# Fitting a nanobody to a plant B3 domain protein

A patch of protein that mixes aromatic rings, small hydroxyl groups and loop backbone poses a chemical problem: a binder must cover the oily parts without leaving buried polar groups unpartnered. The target here is a TF-B3 domain-containing protein from Solanum, possibly just one domain of it, and the binder is a nanobody (VHH). All structures and outcomes below are unverified predictions from a structural model, not measurements.

Target sequence: MTTHSAHVQGHQMIKKTVTQFERSTKLLVLPFAIALEYVFRHLMKEMVQLVEKGNILCVQLWDVTDDNNHKNYENTYVVKMEPCEDYAIYCDDLFENCELSYGDEIEIYWDSNTNNFKFKLIN

Starting nanobody: QVQLQESGGGSVQAGGSLKLSCAASGRTFNIRFIGWFRQAPGQDREFVATISWGGKADYADSVKGRFTISRDNAKNTGYLQMNSLKPEDTAVYYCAAIQINIGDDSYFHMYWGQGTQVTVSS

Structure prediction before any mutation:
């Protein structure tokens, strides 16, 4: 299993290992249960309905790996992965700028205070 | 929607070569990625190669130097040239495509072919 969830310091963190499929397609896959519990419950209802209907949801992602150098990726999208009922975060710039490779360990969460994703490369 | 049709599979002796094709038909606008995956009996589906619309290719370590992925954007067709084939390459090979448009009419769709058998005899 390449994706699992963890609860760290009161935040609901999505913890996963990047697969070759994810690296190659610039997707970070969110299994249905993880997307529902860790992302959708924190979003406005119309945003959830948009992506559930197969539309692309445009969001921001902040790479906070380096506490002294946060990077914002405004071209980040939540998409539905049909037919498998899973979701994904599509962010071409993150994979290229972080040189994100398969086997890398990452953490992701939705920050309700700033209404964006936060991302950390752990390995 | 988009339909993917693989062709070019078959049987070959070890050391031989095969070239797989993946033809996309239907509403084939904005196919950003074409990829190949394979599945041997009793194993999980394994990444083989991808190629972006711009031609950037990525390969699994097990096939680097032996396999070459390419695409013809005018024909919406991807190709996998497989050289120096080994019995371990025996699998059903699946084509995948990711259709993405970002703009006024944004969409994301992923498609899979039905698979083509590749068998490599020692």
């Amino acid at each position: 299993m390449t994706t699992h969830s963890a609860h760290v310091q009161g935040h609901q963190m999505i913890k996963k290992t990047v697969t070759q499929f994810e690296r190659s397609t610039k997707l970070l896959v969110l299994p249905f249960a993880i997307a529902l519990e860790y992302v959708f419950r924190h979003l406005m209802k119309e945003m959830v309905q948009l992506v559930e209907k197969g539309n692309i949801l445009c969001v921001q992602l902040w790479d906070v790996t380096d506490d002294n150098n946060h990077k914002n990726y405004e071209n980040t999208y939540v998409v539905k992965m049909e037919p498998c009922e899973d979701y994904a975060i599509y962010c071409d710039d993150l994979f290229e700028n972080c040189e994100l490779s398969y086997g890398d360990e990452i953490e992701i969460y939705w920050d309700s205070n700033t209404n964006n994703f936060k991302f950390k490369l752990i390995n | 929607q988009v339909q993917l049709q693989e062709s070019g599979g078959g049987s070959v002796q070890a050391g031989g070569s095969l070239k797989l094709s993946c033809a996309a038909s239907g509403r084939t606008f904005n196919i950003r990625f074409i990829g190949w995956f394979r599945q041997a009996p009793g194993q999980d589906r394994e990444f083989v190669a991808t190629i972006s619309w711009g031609g950037k290719a990525d390969y699994a370590d097990s096939v680097k130097g032996r396999f070459t992925i390419s695409r013809d954007n005018a024909k919406n067709t991807g190709y996998l040239q497989m050289n120096s084939l080994k019995p371990e390459d025996t699998a059903v090979y699946y084509c995948a495509a990711i259709q993405i448009n970002i703009g006024d009419d944004s969409y994301f769709h992923m498609y899979w072919g039905q698979g083509t058998q590749v068998t490599v005899s020692s």

Numbering runs sequentially along each chain and follows no antibody scheme. The target offers a helix (Q20, F21, S24, T25), strand residues (L27, Y77, V79, K80, Y90) and loops (G54 to I56, M81 to P83, Y102). At the start, the nanobody's framework, CDR1 and CDR2 lie mainly against the helix, while CDR3 reaches from the helix across the strands to I56. Every substitution is in the binder, and each mutant is built on and compared with the baseline, the best design so far.

## The helix and the I56 loop

Where does the T50Q mutant stand relative to the baseline in predicted binding?

Result: Behind it. Binder T50, in CDR2, packs against target S24, but with glutamine the model cannot place the binder with confidence. The longer side chain may not fit so close to the helix. Threonine stays.

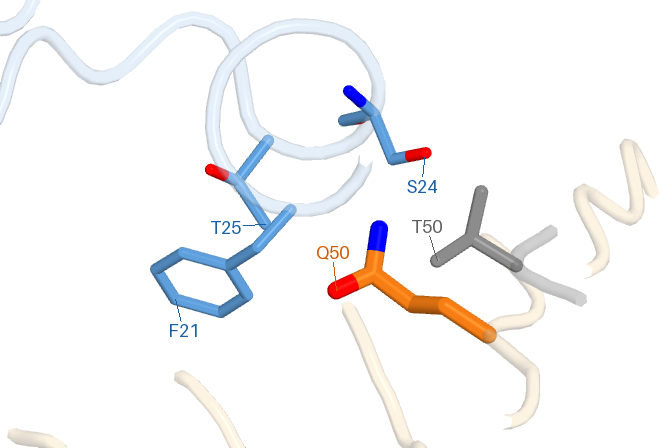
T50Q near target F21, S24 and T25, with the old side chain gray, the new one orange and target residues blue. Throughout, dashed lines are the polar contacts of just the one model drawn; only those that persist from model to model count as bonds in the text.

Would you expect S106G to destabilise the complex?

Result: No, the complex is likely stabilised. In CDR3, S106 rests against target I56. Glycine instead uses its backbone to hydrogen bond with target N55 and the backbone of I56, perhaps because losing the side chain lets the loops draw closer. Binder F108 trades its contact with I56 for one with K80, while binder F47 gains target F21 and binder D58 gains target S24. S106G enters the baseline.

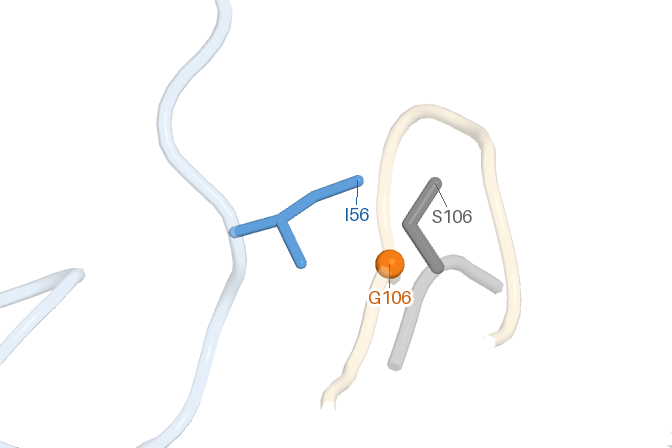
S106G beside target I56.

What happens to binding when the binder carries G103R+G106E?

Result: It probably deteriorates. CDR3 position 103 has no lasting target contact as glycine or arginine. E106 leans on target I56 but lacks the glycine's backbone hydrogen bonds. That loss is a plausible cause, though the substitutions cannot be judged separately. Neither is kept.

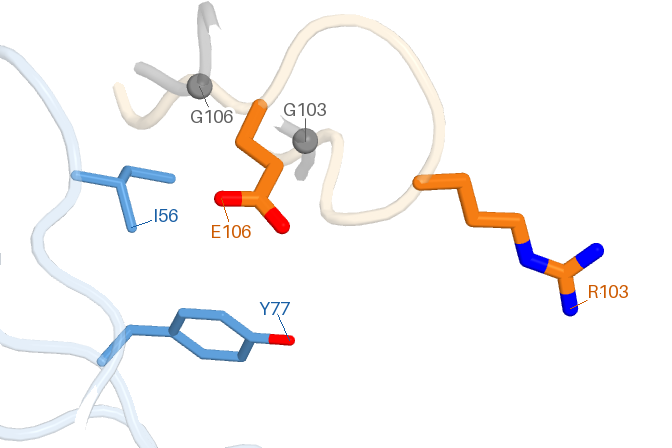
G103R+G106E with target I56 and Y77.

What verdict would you give I98L?

Result: Very unfavourable; predicted binding falls sharply. Binder I98, at the base of CDR3, packs against target F21 and T25, whereas the leucine mutant has no reliable binding geometry. The two residues are isomers, so shape is the likely issue: isoleucine branches one carbon nearer the backbone. I98 remains.

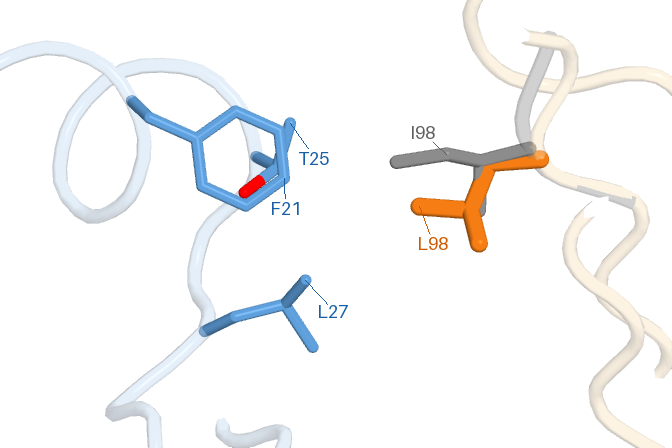
I98L among target F21, T25 and L27.

Is the predicted effect of Y59E on affinity enhancing, neutral or detrimental?

Result: Enhancing. This CDR2 position only grazes target Q20, both as tyrosine and as glutamate, so the contacts do not explain the gain. Y59E is carried forward.

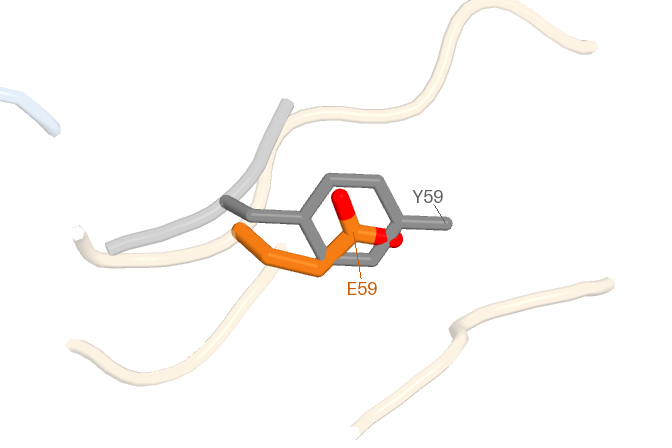
Y59E, with no target residue near enough to be drawn.

## CDR3 and its CDR1 neighbours

How does G106Y compare with the baseline in modelled binding?

Result: It falls far behind. Tyrosine lies against target I56 and Y77, but the backbone hydrogen bond to I56 disappears. Serine, glutamate and tyrosine all touch I56 without making that bond, which suggests that a side chain here holds the two backbones apart. Glycine is retained.

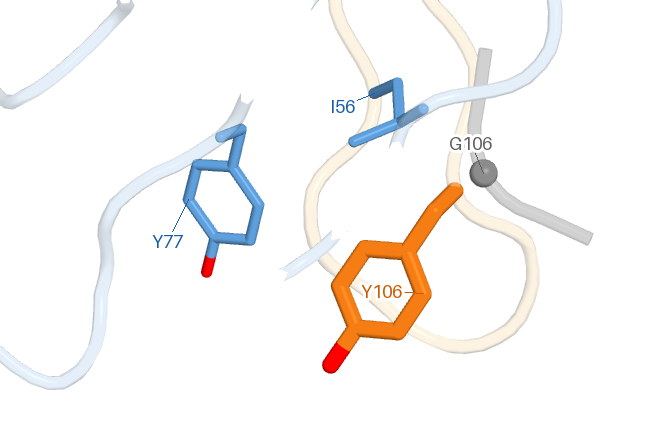
G106Y next to target I56 and Y77.

Would you expect I98L to destabilise the complex now that the baseline includes Y59E?

Result: Yes, it is likely to be strongly destabilised. Leucine gives up isoleucine's packing on target F21 and T25 and only brushes L27. Binder F108 also loses target K80, so a poor fit may spread along CDR3. The baseline is unchanged.

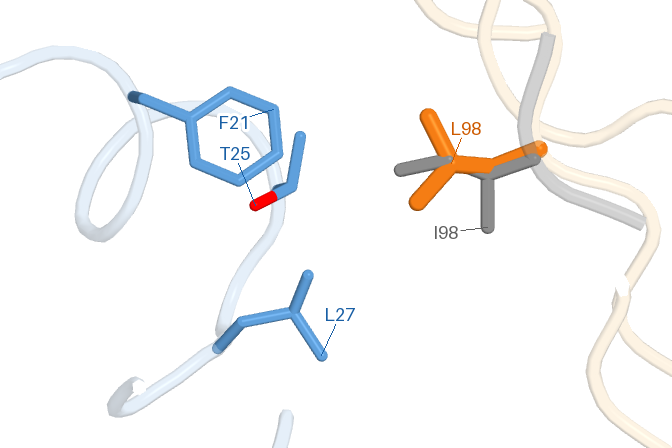
I98L in the Y59E background, with target F21, T25 and L27.

What becomes of binding with R32H+I98T+Y107F?

Result: It probably deteriorates a great deal. In the baseline, CDR1 residue R32 hydrogen bonds to target Y90, I98 packs on F21 and T25, and CDR3 residue Y107 skims G54, N55 and I56. The mutant cannot be positioned reliably. A smaller, more polar residue at 98 is a reasonable suspect, but any of the three could contribute. All are dropped.

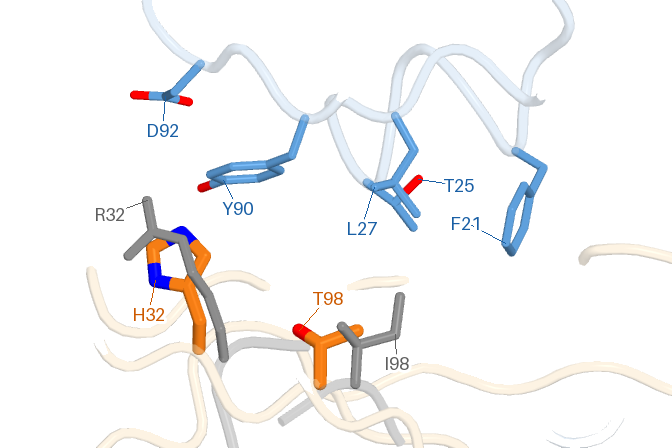
R32H+I98T with target F21, T25, L27, Y90 and D92.

What is your verdict on M110F?

Result: Favourable; predicted binding goes up. Binder M110, late in CDR3, contacts target F21. Phenylalanine keeps that contact and adds M81 and E82, its broad ring apparently spanning the space between helix and loop. Binder I102 gains target Y90, while binder T50 loses its packing on S24. M110F joins the baseline.

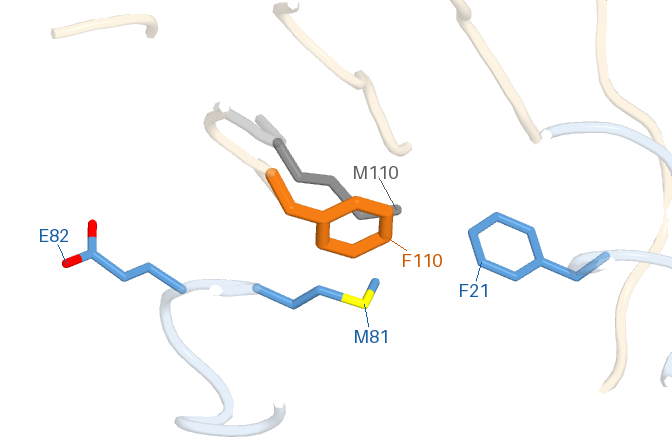
M110F against target F21, M81 and E82.

How would you classify the predicted effect of R32Y+Y107Q on affinity?

Result: Strongly detrimental. Binder R32 by now only grazes target Y90, and tyrosine finds no steady partner. Position 107 skims target G54 to I56 either way. The clearer changes lie elsewhere: binder I98 loses target F21, and backbone hydrogen bonds from binder G106 to N55 and from binder F108 to G54 vanish, although T50 regains S24. One or both original residues may help hold CDR3 in shape, and both stay.

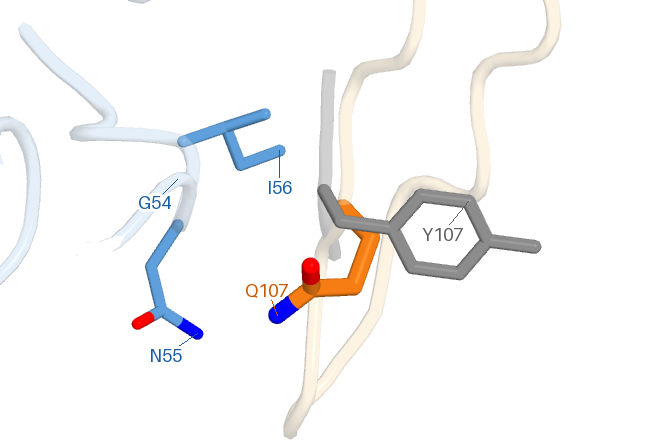
Y107Q beside target G54, N55 and I56.

Where does F33H+I100M stand against the baseline in predicted binding?

Result: Ahead of it. In CDR1, histidine packs on target T25 as phenylalanine does, and in CDR3, methionine takes over isoleucine's contact with target Y90. Binder G106 loses its hydrogen bond to N55. A polar ring might suit threonine, and a flexible chain might settle well against tyrosine, but the contacts show no clear reason for the gain. The pair is adopted together.

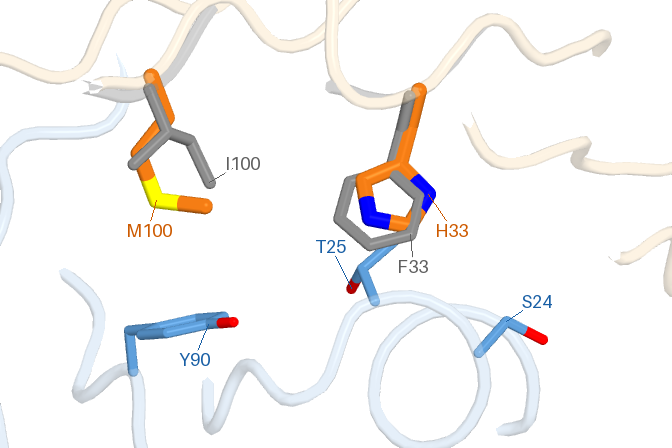
F33H+I100M with target S24, T25 and Y90.

## The strand surface and the region around S24

Would you expect F108H to destabilise the complex?

Result: Yes, it is likely to be severely destabilised. CDR3 residue F108 lies against target L27, V79, K80 and M81, and its backbone hydrogen bonds to that of G54. With histidine, no dependable arrangement emerges. A smaller, polar ring is presumably a poor match for this largely oily surface. Phenylalanine stays.

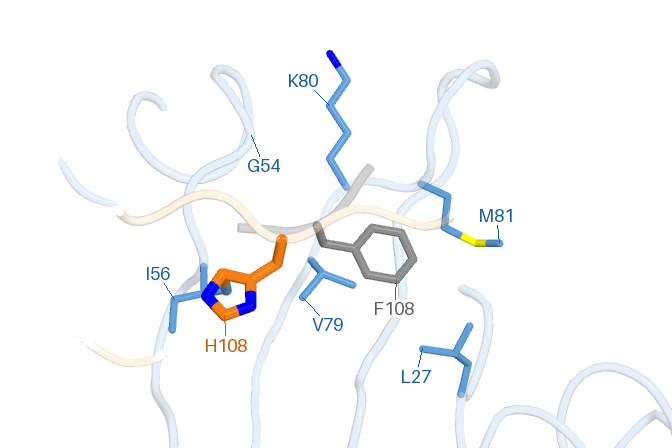
F108H amid target L27, G54, I56, V79, K80 and M81.

What happens to binding with N30H+T50N+W53D?

Result: It probably improves. Positions 30 in CDR1 and 53 in CDR2 have no steady target contact before or after. Binder T50 now sits only loosely by target F21 and S24, whereas asparagine both packs against S24 and hydrogen bonds to it. Its amide, one carbon shorter than glutamine's, may be the right length for the serine, though no mutant isolates its contribution. All three are carried forward.

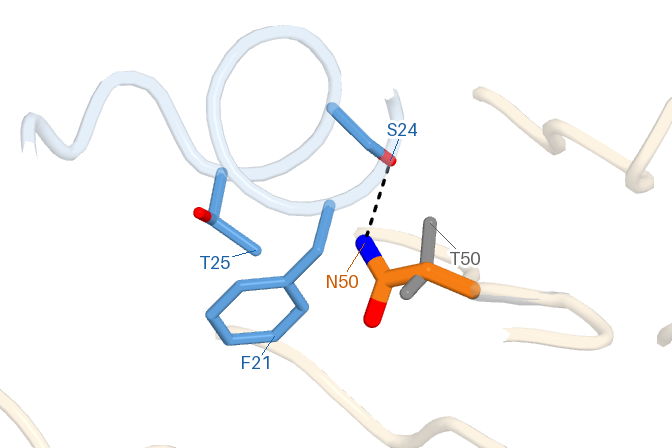
T50N near target F21, S24 and T25.

What verdict does D58S+F108W deserve?

Result: Very unfavourable; predicted binding drops steeply. CDR2 residue D58 packs against target S24 and hydrogen bonds to it, while serine hardly reaches it. Binder N50 loses its own hydrogen bond to S24 too. Tryptophan keeps the same partners as F108, so the disruption around S24 is the more visible explanation, but the larger ring could also carry a cost. Neither is kept.

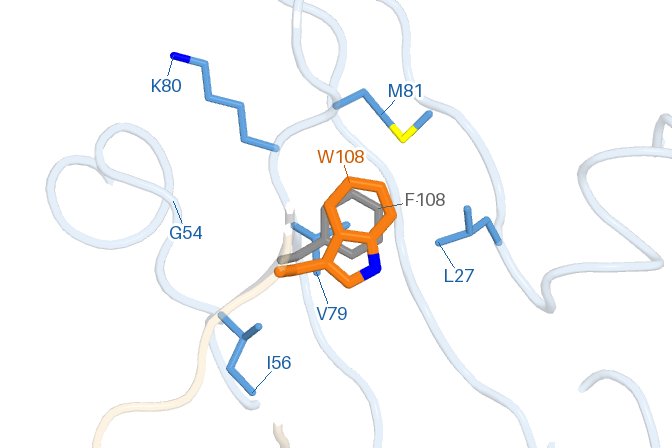
F108W with target L27, G54, I56, V79, K80 and M81.

Would you class the predicted effect of N50H on affinity as enhancing, neutral or detrimental?

Result: Strongly detrimental. Histidine still touches target S24 but makes no hydrogen bond to it. Binder D58 stops packing on S24 and gains a hydrogen bond to target Q20. Like glutamine, histidine may be too large for this spot. Asparagine remains.

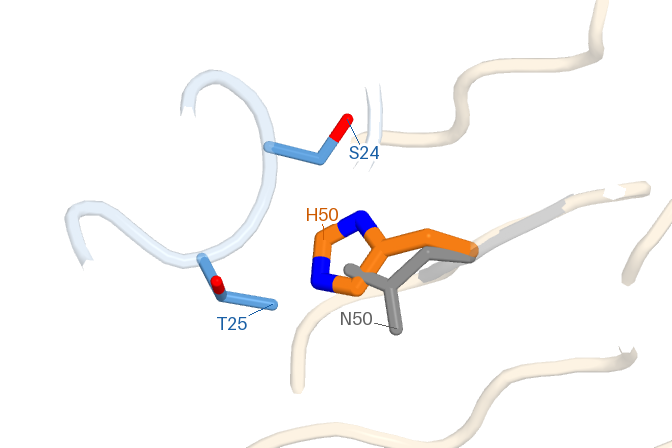
N50H beside target S24 and T25.

## What this target wants from a binder

The best design carries N30H+F33H+T50N+W53D+Y59E+I100M+S106G+M110F. It is predicted to bind far better than the starting nanobody, and its interface is modelled with confidence.

Final nanobody: QVQLQESGGGSVQAGGSLKLSCAASGRTFHIRHIGWFRQAPGQDREFVANISDGGKADEADSVKGRFTISRDNAKNTGYLQMNSLKPEDTAVYYCAAIQMNIGDDGYFHFYWGQGTQVTVSS

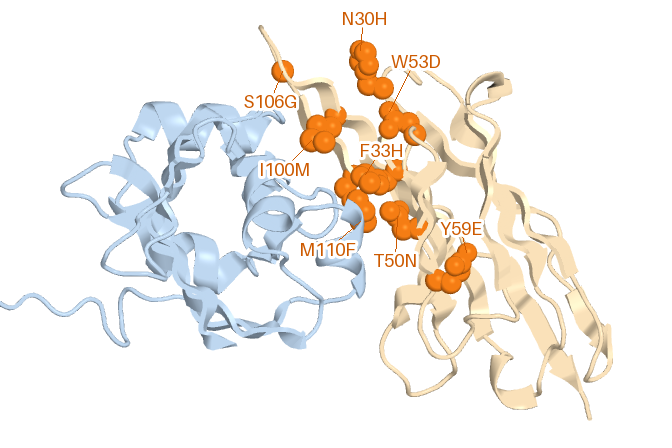
The final complex, with the target pale blue, the binder pale orange and side chains that differ from the start as orange spheres.

The predictions favour a hydrophobic CDR3 with closely matched shapes: isoleucine at 98 against target T25, phenylalanine at 108 on L27, V79, K80 and M81, and phenylalanine at 110 across F21, M81 and E82. Binder M100 and I102 cover target Y90, with I102 also reaching Y77. Glycine is preferred at 106, where it forms a backbone hydrogen bond with target I56 alongside the one from binder F108 to G54.

At the helix, the model favours short polar side chains, binder N50 and D58, hydrogen bonding to target S24, with binder H33 on T25. Framework residues, left untested, complete the interface: F37 and F47 on target F21, W112 on P83, and D61 hydrogen bonded to Y102. Glutamate at 59 is also favoured, for reasons the contacts do not reveal.

The predictions argue against glutamine or histidine at 50, leucine at 98, a side chain at 106 and histidine at 108. They also suggest caution with binder R32, D58 and Y107, although these are changed only in combinations.